Engineer: What surface does this nanobody cover?

Analyst: A stretch of beta strands, mixing hydrophobic and charged side chains, on beta-hydroxyacyl-ACP dehydratase from a Prevotellaceae bacterium. The structures and outcomes we discuss come from a prediction model, and real binding may differ.

Engineer: The target sequence is MQLLNSLFRVVDRRQEGEQTVFDVELCAEHLIYRAHFPGHPITPGVCVMQMVCELAAEIVGHPVHMTGAKNVKFLAPIIPTATPRVTVRMIVEPTRIVAAVEGGEQVMAKLSLCHEA

The starting nanobody is QVQLQESGGGLVAAGGSLRLSCAASGNLSSIYIAGWYRQAPGKERELVASITSGGSTKYADSVKGRFTISRDNAKNTVYLAMASLKPEDTAVYYCAAADDDIQEYFISLAHLWDYWGQGTQVTVSS

Co-folded model of the target and the binder:
């Protein structure tokens, strides 16, 4: 199941040194948010991880498959009605994806994922 | 939760030395990376030095060869030894820490650090 252009869309992409930075808009009307949770839409943690992998695939130009997580912190809930846009900062290495998800100046999540390219 | 408290600041003549300490309330060994920032009047906060749990260090170019960061997990303390101090080193020095390796990749992004101290003043007289 692909979330790009379904749960979220890329609004902007830029390079800041070694970091690729995406501005992303969340689809608050997505079926996932009706299920998670009725009346209280919250982006599921697994969807955040899948979004990071799909954005990494945009960087490297081929599908990226997560094989594990070294560190994952969900520091604040990503509520699409309150925080409809988030910034995702990424560094993609051959076997590691390192990312931070920000809503404005607030850090929403920090991730270090393992992957196969 | 980790709380950080700096000490060891003060007034020192140019060419002098100081050692800053950052005491952690909690288990420092759970902290992957610690660092020192400084903020001079009218300037933005800048990274001075960082040290990972594995002992890897980084320094701002302006302090290389003069400052040494170290950590002592048994004492729950991070140190910044400052030598050959210059008037331009005058600033409030802040200790920061994160309990993940992610911060190492985004070392200069102050808002991503998990924990901050309240700062200690260092004044270097000319």
């Amino acid at each position: 199941m692909q979330l790009l252009n379904s749960l979220f869309r890329v609004v902007d992409r830029r390079q800041e040194g070694e970091q690729t930075v995406f501005d992303v808009e969340l689809c608050a009307e997505h079926l996932i948010y009706r299920a998670h949770f009725p009346g209280h839409p919250i982006t599921p943690g697994v969807c955040v991880m899948q979004m990071v992998c799909e954005l990494a695939a945009e960087i490297v130009g081929h599908p990226v498959h997560m094989t594990g997580a070294k560190n994952v912190k969900f520091l604040a809930p990503i509520i699409p009605t309150a925080t409809p846009r988030v910034t995702v900062r990424m560094i993609v290495e051959p076997t590691r994806i390192v990312a931070a998800v920000e809503g404005g100046e607030q850090v929403m999540a920090k991730l270090s994922l393992c992957h196969e390219a | 939760q980790v709380q950080l408290q700096e000490s060891g600041g003060g007034l020192v003549a140019a060419g002098g030395s100081l050692r800053l300490s950052c005491a952690a309330s909690g288990n420092l060994s759970s902290i992957y990376i610690a660092g020192w920032y400084r903020q001079a009047p009218g300037k933005e906060r800048e990274l001075v030095a960082s040290i990972t749990s594995g002992g890897s260090t980084k320094y701002a170019d302006s302090v290389k060869g003069r400052f040494t960061i170290s950590r002592d997990n048994a004492k729950n303390t991070v140190y910044l030894a400052m030598a050959s101090l210059k008037p331009e080193d005058t600033a409030v020095y802040y200790c920061a820490a994160a309990d993940d390796d992610i911060q190492e990749y985004f070392i200069s992004l102050a808002h991503l650090w998990d924990y901050w101290g309240q700062g200690t003043q260092v004044t270097v007289s000319s």

Analyst: Numbering runs sequentially along each chain, without an antibody scheme. Mutations are always in the binder, and the residues they touch are the target's. The starting contacts all come from the CDR3 loop, which holds every mutated position unless we say otherwise.

Engineer: What about isoleucine 102 to valine with aspartate 114 to glutamate? Ile102 rests on target Val98, Lys110, Leu111 and Ser112, while Asp114 salt-bridges Lys73 and Lys110.

Analyst: This mutant is superior by the score and becomes the current lead. Valine keeps the same partners, and glutamate keeps both bridges while reaching Leu75. Binder Asp101 loses its Lys70 bridge but hydrogen-bonds to Ser112, and binder Gln103 bonds to Lys110. The loop may sit more snugly, though neither mutation can be credited alone.

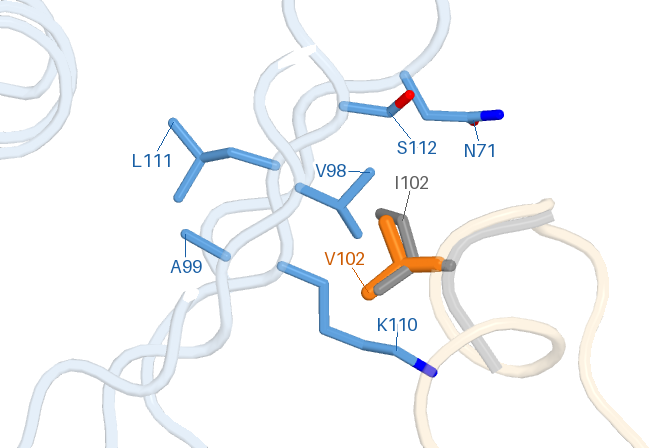
Isoleucine 102 to valine near Val98 and Lys110, with the old side chain gray, the new orange and target residues blue. Throughout, dashed lines are the polar contacts of just the one model drawn; only those that persist from model to model count as bonds in the text.

Engineer: And threonine 52 to isoleucine, in CDR2, with histidine 111 to asparagine? Thr52 has no lasting contact; His111 touches and hydrogen-bonds to target Glu102.

Analyst: The score is about level, so the current lead stays. Ile52 also makes no lasting contact. Asn111 keeps the bond and adds one to the Glu105 backbone, perhaps offsetting the lost ring packing.

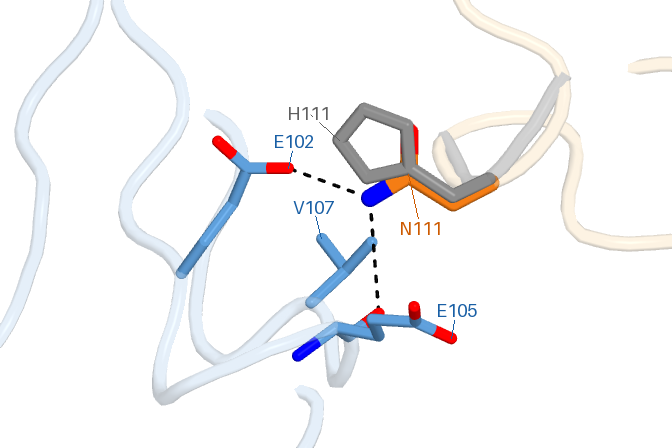
Histidine 111 to asparagine beside target Glu102 and Glu105.

Engineer: How about aspartate 100 to asparagine and leucine 109 to tyrosine? Asp100 touches target Asn71 and bridges Lys73 and Lys110; Leu109 leans on Arg89.

Analyst: That is inferior by the score. Tyrosine adds hydrogen bonds to Glu16 and Gln19, but Asn100 only grazes its partners. Removing a negative charge between two lysines probably costs more than those bonds return.

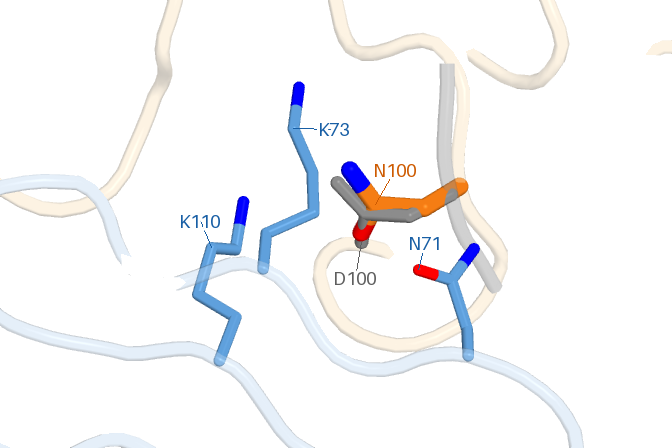
Aspartate 100 to asparagine beside target Asn71, Lys73 and Lys110.

Engineer: Take aspartate 101 to asparagine, tyrosine 105 to glutamate and phenylalanine 106 to leucine. Asp101 touches target Lys70, bridges Arg96 and bonds to Ser112. Tyr105 covers Ile91 and Val98 and bonds to Glu93. Phe106 spans Gln19, Arg89, Ile91 and Val98 through Ala100.

Analyst: By the score, it is far inferior. The model cannot place the binder reliably, so there are no new contacts to read. A salt-bridging charge and two rings go together, leaving the cause unresolved.

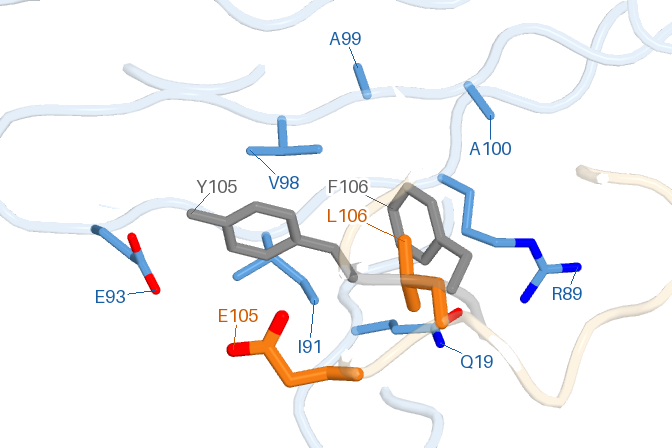
Phenylalanine 106 to leucine and tyrosine 105 to glutamate, overlaid on the earlier pose near target Ile91 and Val98.

Engineer: What of aspartate 99 to glutamate and leucine 109 to threonine? Asp99 bridges target Lys73, and Leu109 meets Arg89.

Analyst: The score rates it inferior. Thr109 keeps Arg89 and bonds to Gln19, but Glu99 has no stable partner, and binder Tyr105 loses its Glu93 bond. The longer acid may be poorly placed despite its unchanged charge.

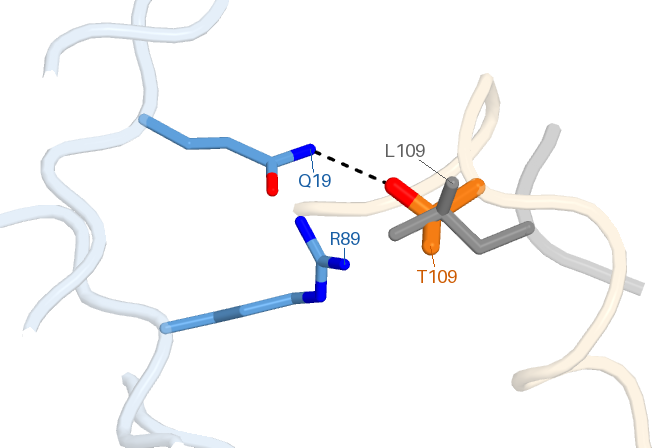
Leucine 109 to threonine beside target Gln19 and Arg89.

Engineer: Suppose we pair phenylalanine 106 to leucine with leucine 112 to phenylalanine? Phe106 has that broad footprint. Leu112 lies on target Ala100, Glu102 and Val107, its backbone bonded to Lys110.

Analyst: The pair is far inferior by the score. Phe112 keeps those contacts, but Leu106 touches only Ala100. Leucine probably cannot cover the patch as a flat ring does, though the bulk at 112 may also hurt.

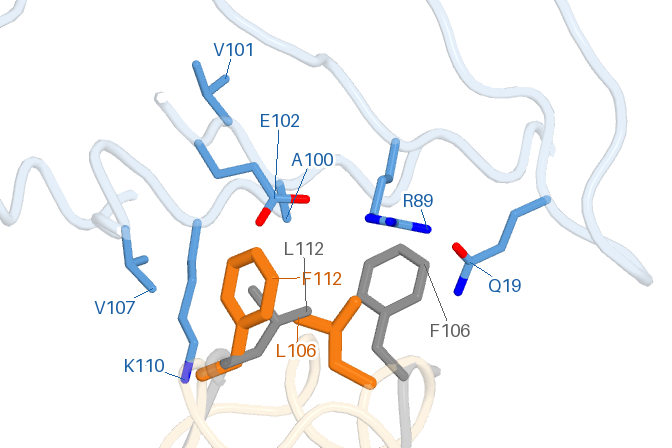
Leucine 112 to phenylalanine and phenylalanine 106 to leucine near target Arg89, Ala100 and Val107.

Engineer: Now aspartate 101 to threonine and leucine 109 to phenylalanine. Asp101 engages target Lys70, Arg96 and Ser112; Leu109 engages Arg89.

Analyst: It scores as far inferior, and no dependable pose emerges. Both mutants lacking Asp101 behave this way, which suggests that its charge matters, although neither isolates it.

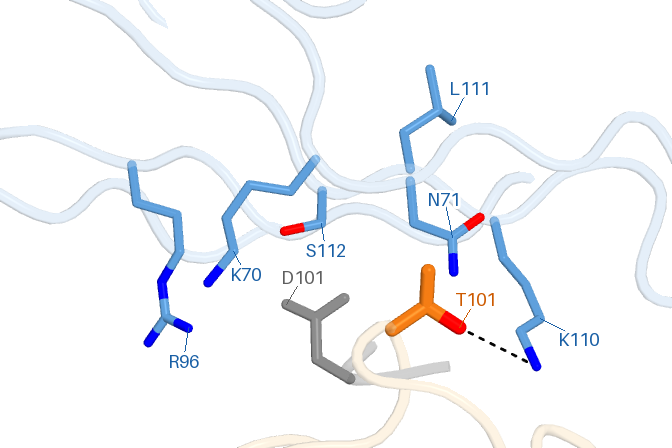
Aspartate 101 to threonine near target Lys70, Arg96 and Ser112.

Engineer: Consider valine 102 to isoleucine, glutamine 103 to asparagine and leucine 112 to valine. Val102 and Gln103 both meet target Lys110, while Leu112 covers Ala100, Glu102 and Val107.

Analyst: The score puts this far below the current lead. Positions 102 and 103 keep their partners, but Val112 leaves its patch, retaining only Lys110, and binder Asp101 loses Lys70 and Ser112. Valine is plausibly too short at 112.

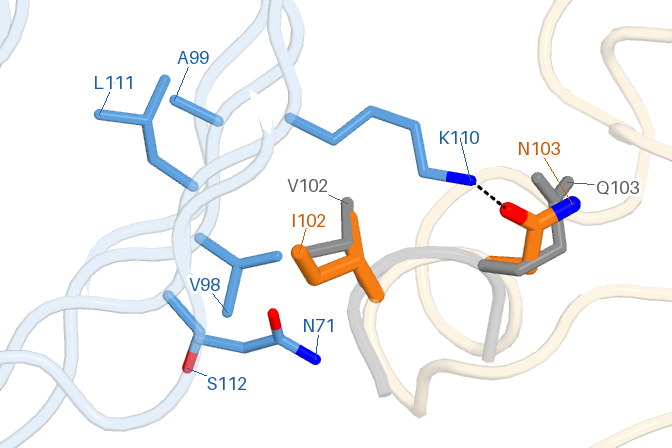
Valine 102 to isoleucine and glutamine 103 to asparagine near target Val98 and Lys110.

Engineer: What happens with aspartate 100 to glutamate and glutamate 114 to aspartate? Both originals bridge target Lys73 and Lys110, and Glu114 touches Leu75.

Analyst: The swap is inferior by the score. Glu100 loses the Lys73 bridge and Asp114 loses Leu75, although binder Asp101 regains its Lys70 bridge. Aspartate's length may be what lets position 100 pair with both lysines.

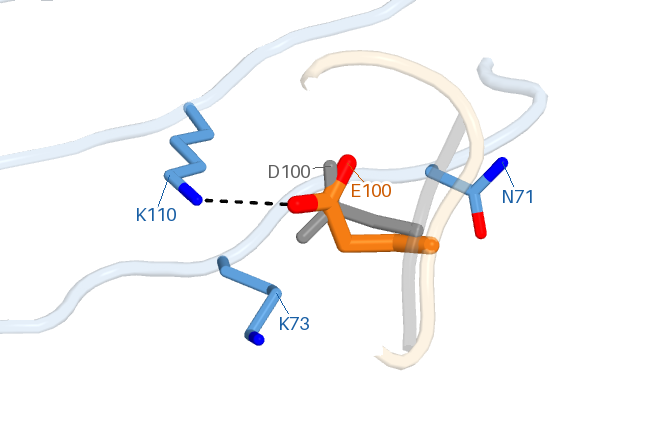
Aspartate 100 to glutamate beside target Lys73 and Lys110.

Engineer: And histidine 111 to serine, leucine 112 to methionine and glutamate 114 to aspartate? His111 bonds to target Glu102, Leu112 covers the Ala100 patch, and Glu114 meets both lysines and Leu75.

Analyst: Inferior, by the score. Met112 preserves leucine's contacts and Asp114 the bridges, but Leu75 drops away and Ser111 merely brushes Glu102 and Val107. Serine may be too short to hydrogen-bond here.

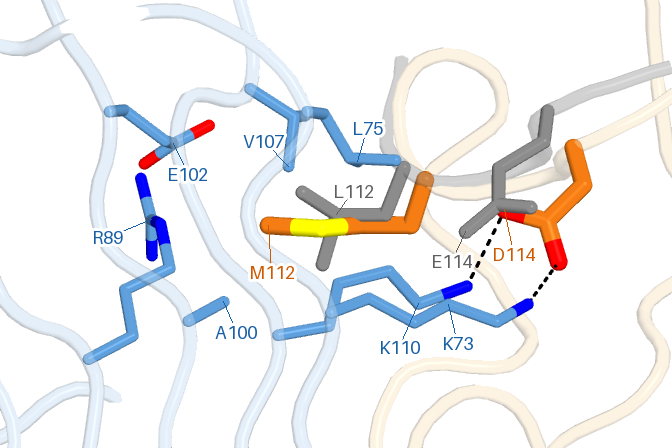
Leucine 112 to methionine and glutamate 114 to aspartate near target Lys73, Val107 and Lys110.

Engineer: How does alanine 34 to valine, in CDR1, fare with glutamine 103 to threonine and histidine 111 to asparagine? Ala34 has no lasting contact, Gln103 bonds to target Lys110, and His111 to Glu102.

Analyst: It comes out superior by the score, and all three mutations enter the current lead. Val34 has no lasting contact either, Thr103 keeps the Lys110 bond, and Asn111 bonds to Glu102 and the Glu105 backbone. Asn111 made those bonds earlier without a gain, so contacts alone don't explain this.

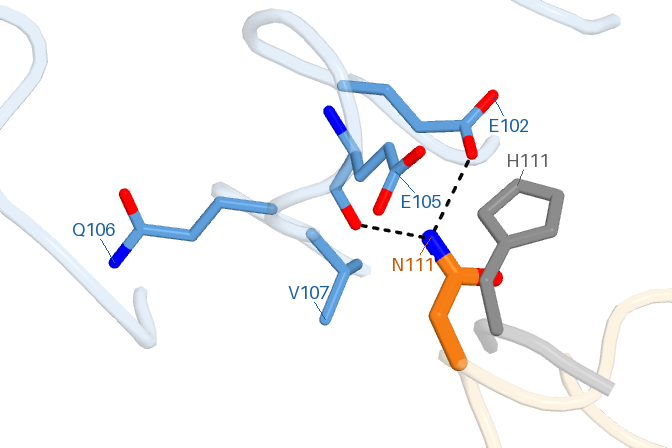
Histidine 111 to asparagine near target Glu102, Glu105 and Val107.

Engineer: What about aspartate 100 to serine, valine 102 to isoleucine and tyrosine 105 to lysine? Asp100 bridges the target's two lysines, Val102 sits among Val98 and its neighbors, and Tyr105 bonds to Glu93.

Analyst: The score marks it far inferior. Ser100 loses both bridges, Ile102 adds Asn71, and Lys105 pairs with Glu93 but approaches the positive Arg96. Lost attraction and added repulsion probably combine.

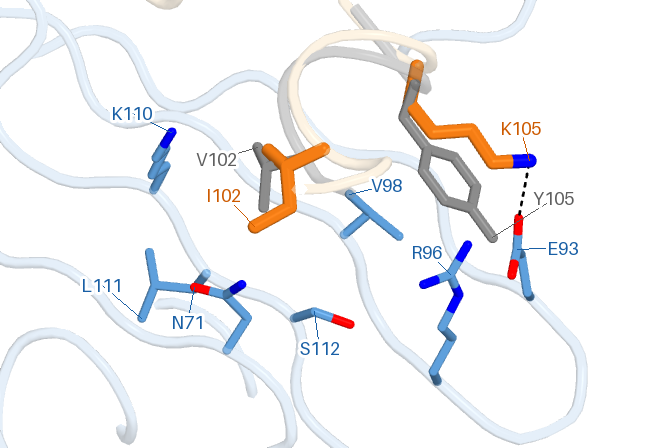
Valine 102 to isoleucine and tyrosine 105 to lysine near target Glu93, Arg96 and Val98.

Engineer: Take aspartate 101 to tyrosine, phenylalanine 106 to tyrosine and leucine 112 to phenylalanine. Asp101 bridges target Arg96 and bonds to Asn71 and Ser112. Phe106 spreads across Gln19, Arg89 through Ile91 and Val98 through Ala100. Leu112 touches Ala100, Val107 and Lys110.

Analyst: This trio is far inferior by the score. Tyr101 keeps only Asn71. Tyr106 bonds to the Ile91 and Val98 backbones but loses Met90, Ala99 and Ala100, while Phe112 stays on its patch. The missing salt bridge and displaced ring are both plausible causes.

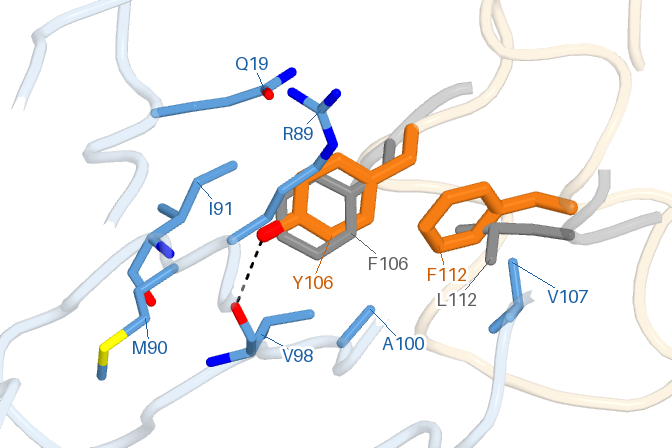
Phenylalanine 106 to tyrosine and leucine 112 to phenylalanine near target Ile91, Val98 and Val107.

Engineer: And isoleucine 107 to alanine, leucine 109 to isoleucine and leucine 112 to methionine? Ile107 has no lasting contact, Leu109 meets target Arg89, and Leu112 meets Ala100, Val107 and Lys110.

Analyst: The score finds it superior, making it the current lead. Ala107 stays free, Ile109 keeps Arg89, and Met112 keeps Ala100, Val107 and the backbone bond to Lys110. Binder Asp100 and Asp101 lose Asn71, and Asn111 loses its Glu102 bond, so the contacts offer no explanation.

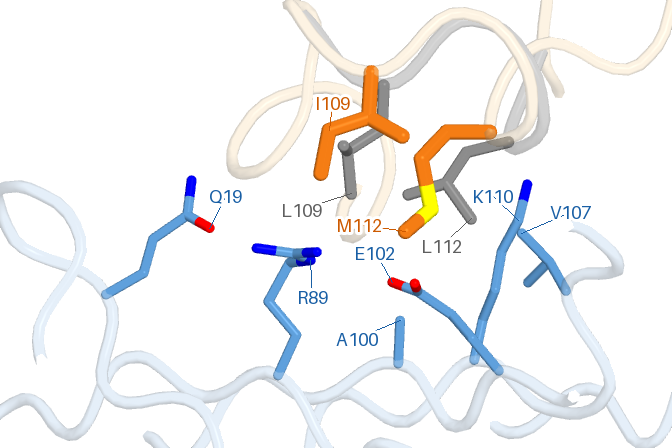
Leucine 112 to methionine and leucine 109 to isoleucine near target Arg89, Ala100 and Val107.

Engineer: Now aspartate 99 to glutamate, tyrosine 105 to valine and glutamate 114 to tryptophan. Asp99 has a backbone bond to target Lys73, Tyr105 meets Ile91, Glu93 and Val98, and Glu114 bridges Lys73 and Lys110.

Analyst: By the score, that is inferior. Glu99 only skims Asn71, Val105 loses Glu93, and Trp114 finds no stable partner. Binder Asp100 also loses its Lys73 bridge, so weaker charge pairing is a likely cause.

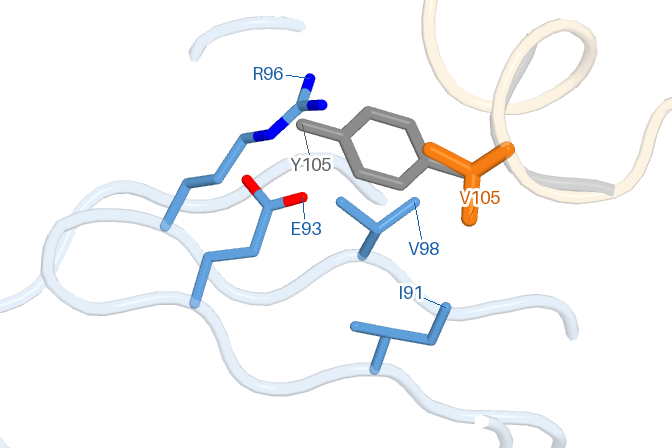
Tyrosine 105 to valine near target Ile91, Glu93 and Val98.

Engineer: What of tyrosine 105 to glutamate with glutamate 114 to aspartate? Tyr105 covers target Ile91 and Val98 and bonds to Glu93; Glu114 bridges both lysines.

Analyst: The score is essentially unchanged, and the current lead stands. Glu105 sits near the like-charged Glu93 but bridges Arg96 and touches Val98. Asp114 keeps both bridges, while binder Asp99 and Asp101 gain bridges to Lys73 and Lys70 respectively. These may compensate for the ring, which seems replaceable.

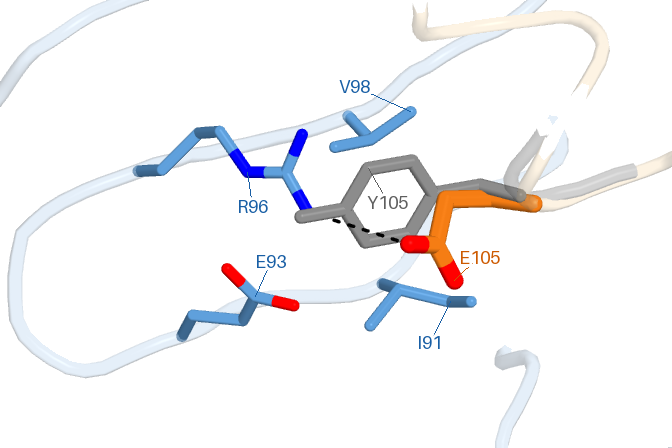
Tyrosine 105 to glutamate near target Glu93 and Arg96.

Engineer: And aspartate 100 to glutamine with tyrosine 105 to serine? Asp100 bridges target Lys73 and Lys110, and Tyr105 meets Ile91, Glu93 and Val98.

Analyst: It is far inferior by the score, with no reliable placement. Losing Asp100's charge is the likelier cause, given the earlier mutants, though serine also offers little to replace the ring.

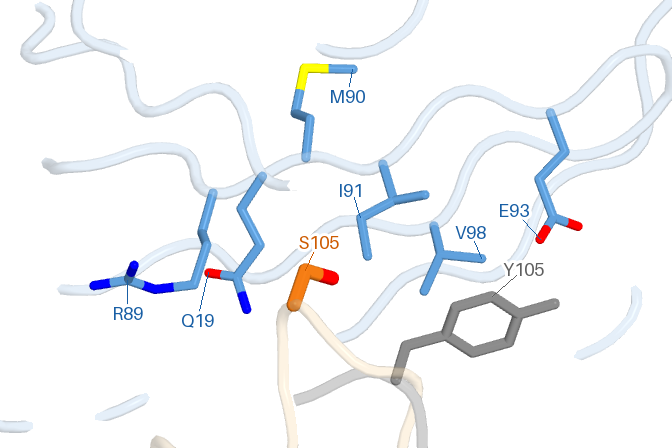
Tyrosine 105 to serine, overlaid on the earlier pose near target Ile91, Glu93 and Val98.

Engineer: Which design is best overall?

Analyst: The current lead, which carries Val34, Val102, Thr103, Ala107, Ile109, Asn111, Met112 and Glu114. It is far superior to the start by the score, with a confidently predicted interface.

Its sequence is QVQLQESGGGLVAAGGSLRLSCAASGNLSSIYIVGWYRQAPGKERELVASITSGGSTKYADSVKGRFTISRDNAKNTVYLAMASLKPEDTAVYYCAAADDDVTEYFASIANMWEYWGQGTQVTVSS

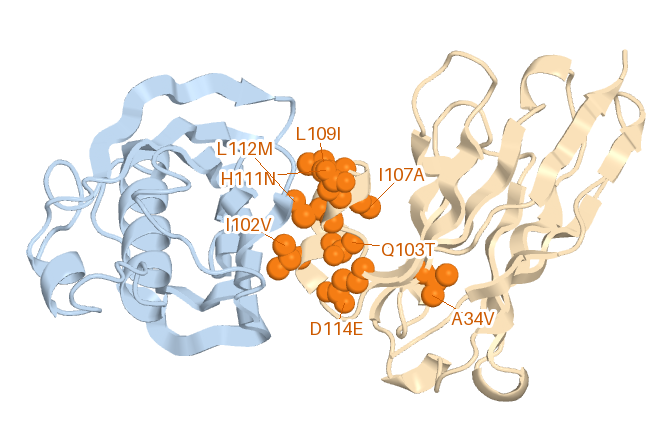
The final complex, target pale blue and binder pale orange, with side chains that differ from the start as orange spheres.

Engineer: So what does this target want?

Analyst: The predictions favor acids in CDR3 facing the target's basic residues: Asp100 and an acid at 114 for Lys73 and Lys110, Asp101 for Arg96, and Asp99 beside Lys73. They also favor hydrophobic cover of the strands: Val102 on Val98 and Leu111, Phe106 across Ile91 and Val98 through Ala100, and methionine or leucine at 112 on Ala100 and Val107.

Around that core, binder Thr103 and Asn111 supply hydrogen bonds, and Ile109 rests on target Arg89. Position 105 accepts tyrosine, or glutamate in the one mutant that also has Asp114.

They argue against neutralizing Asp100 or Asp101, lengthening Asp99 or Asp100, replacing Phe106, putting valine or phenylalanine at 112, and bringing lysine near target Arg96. Every mutant combines mutations, so these preferences remain inferences.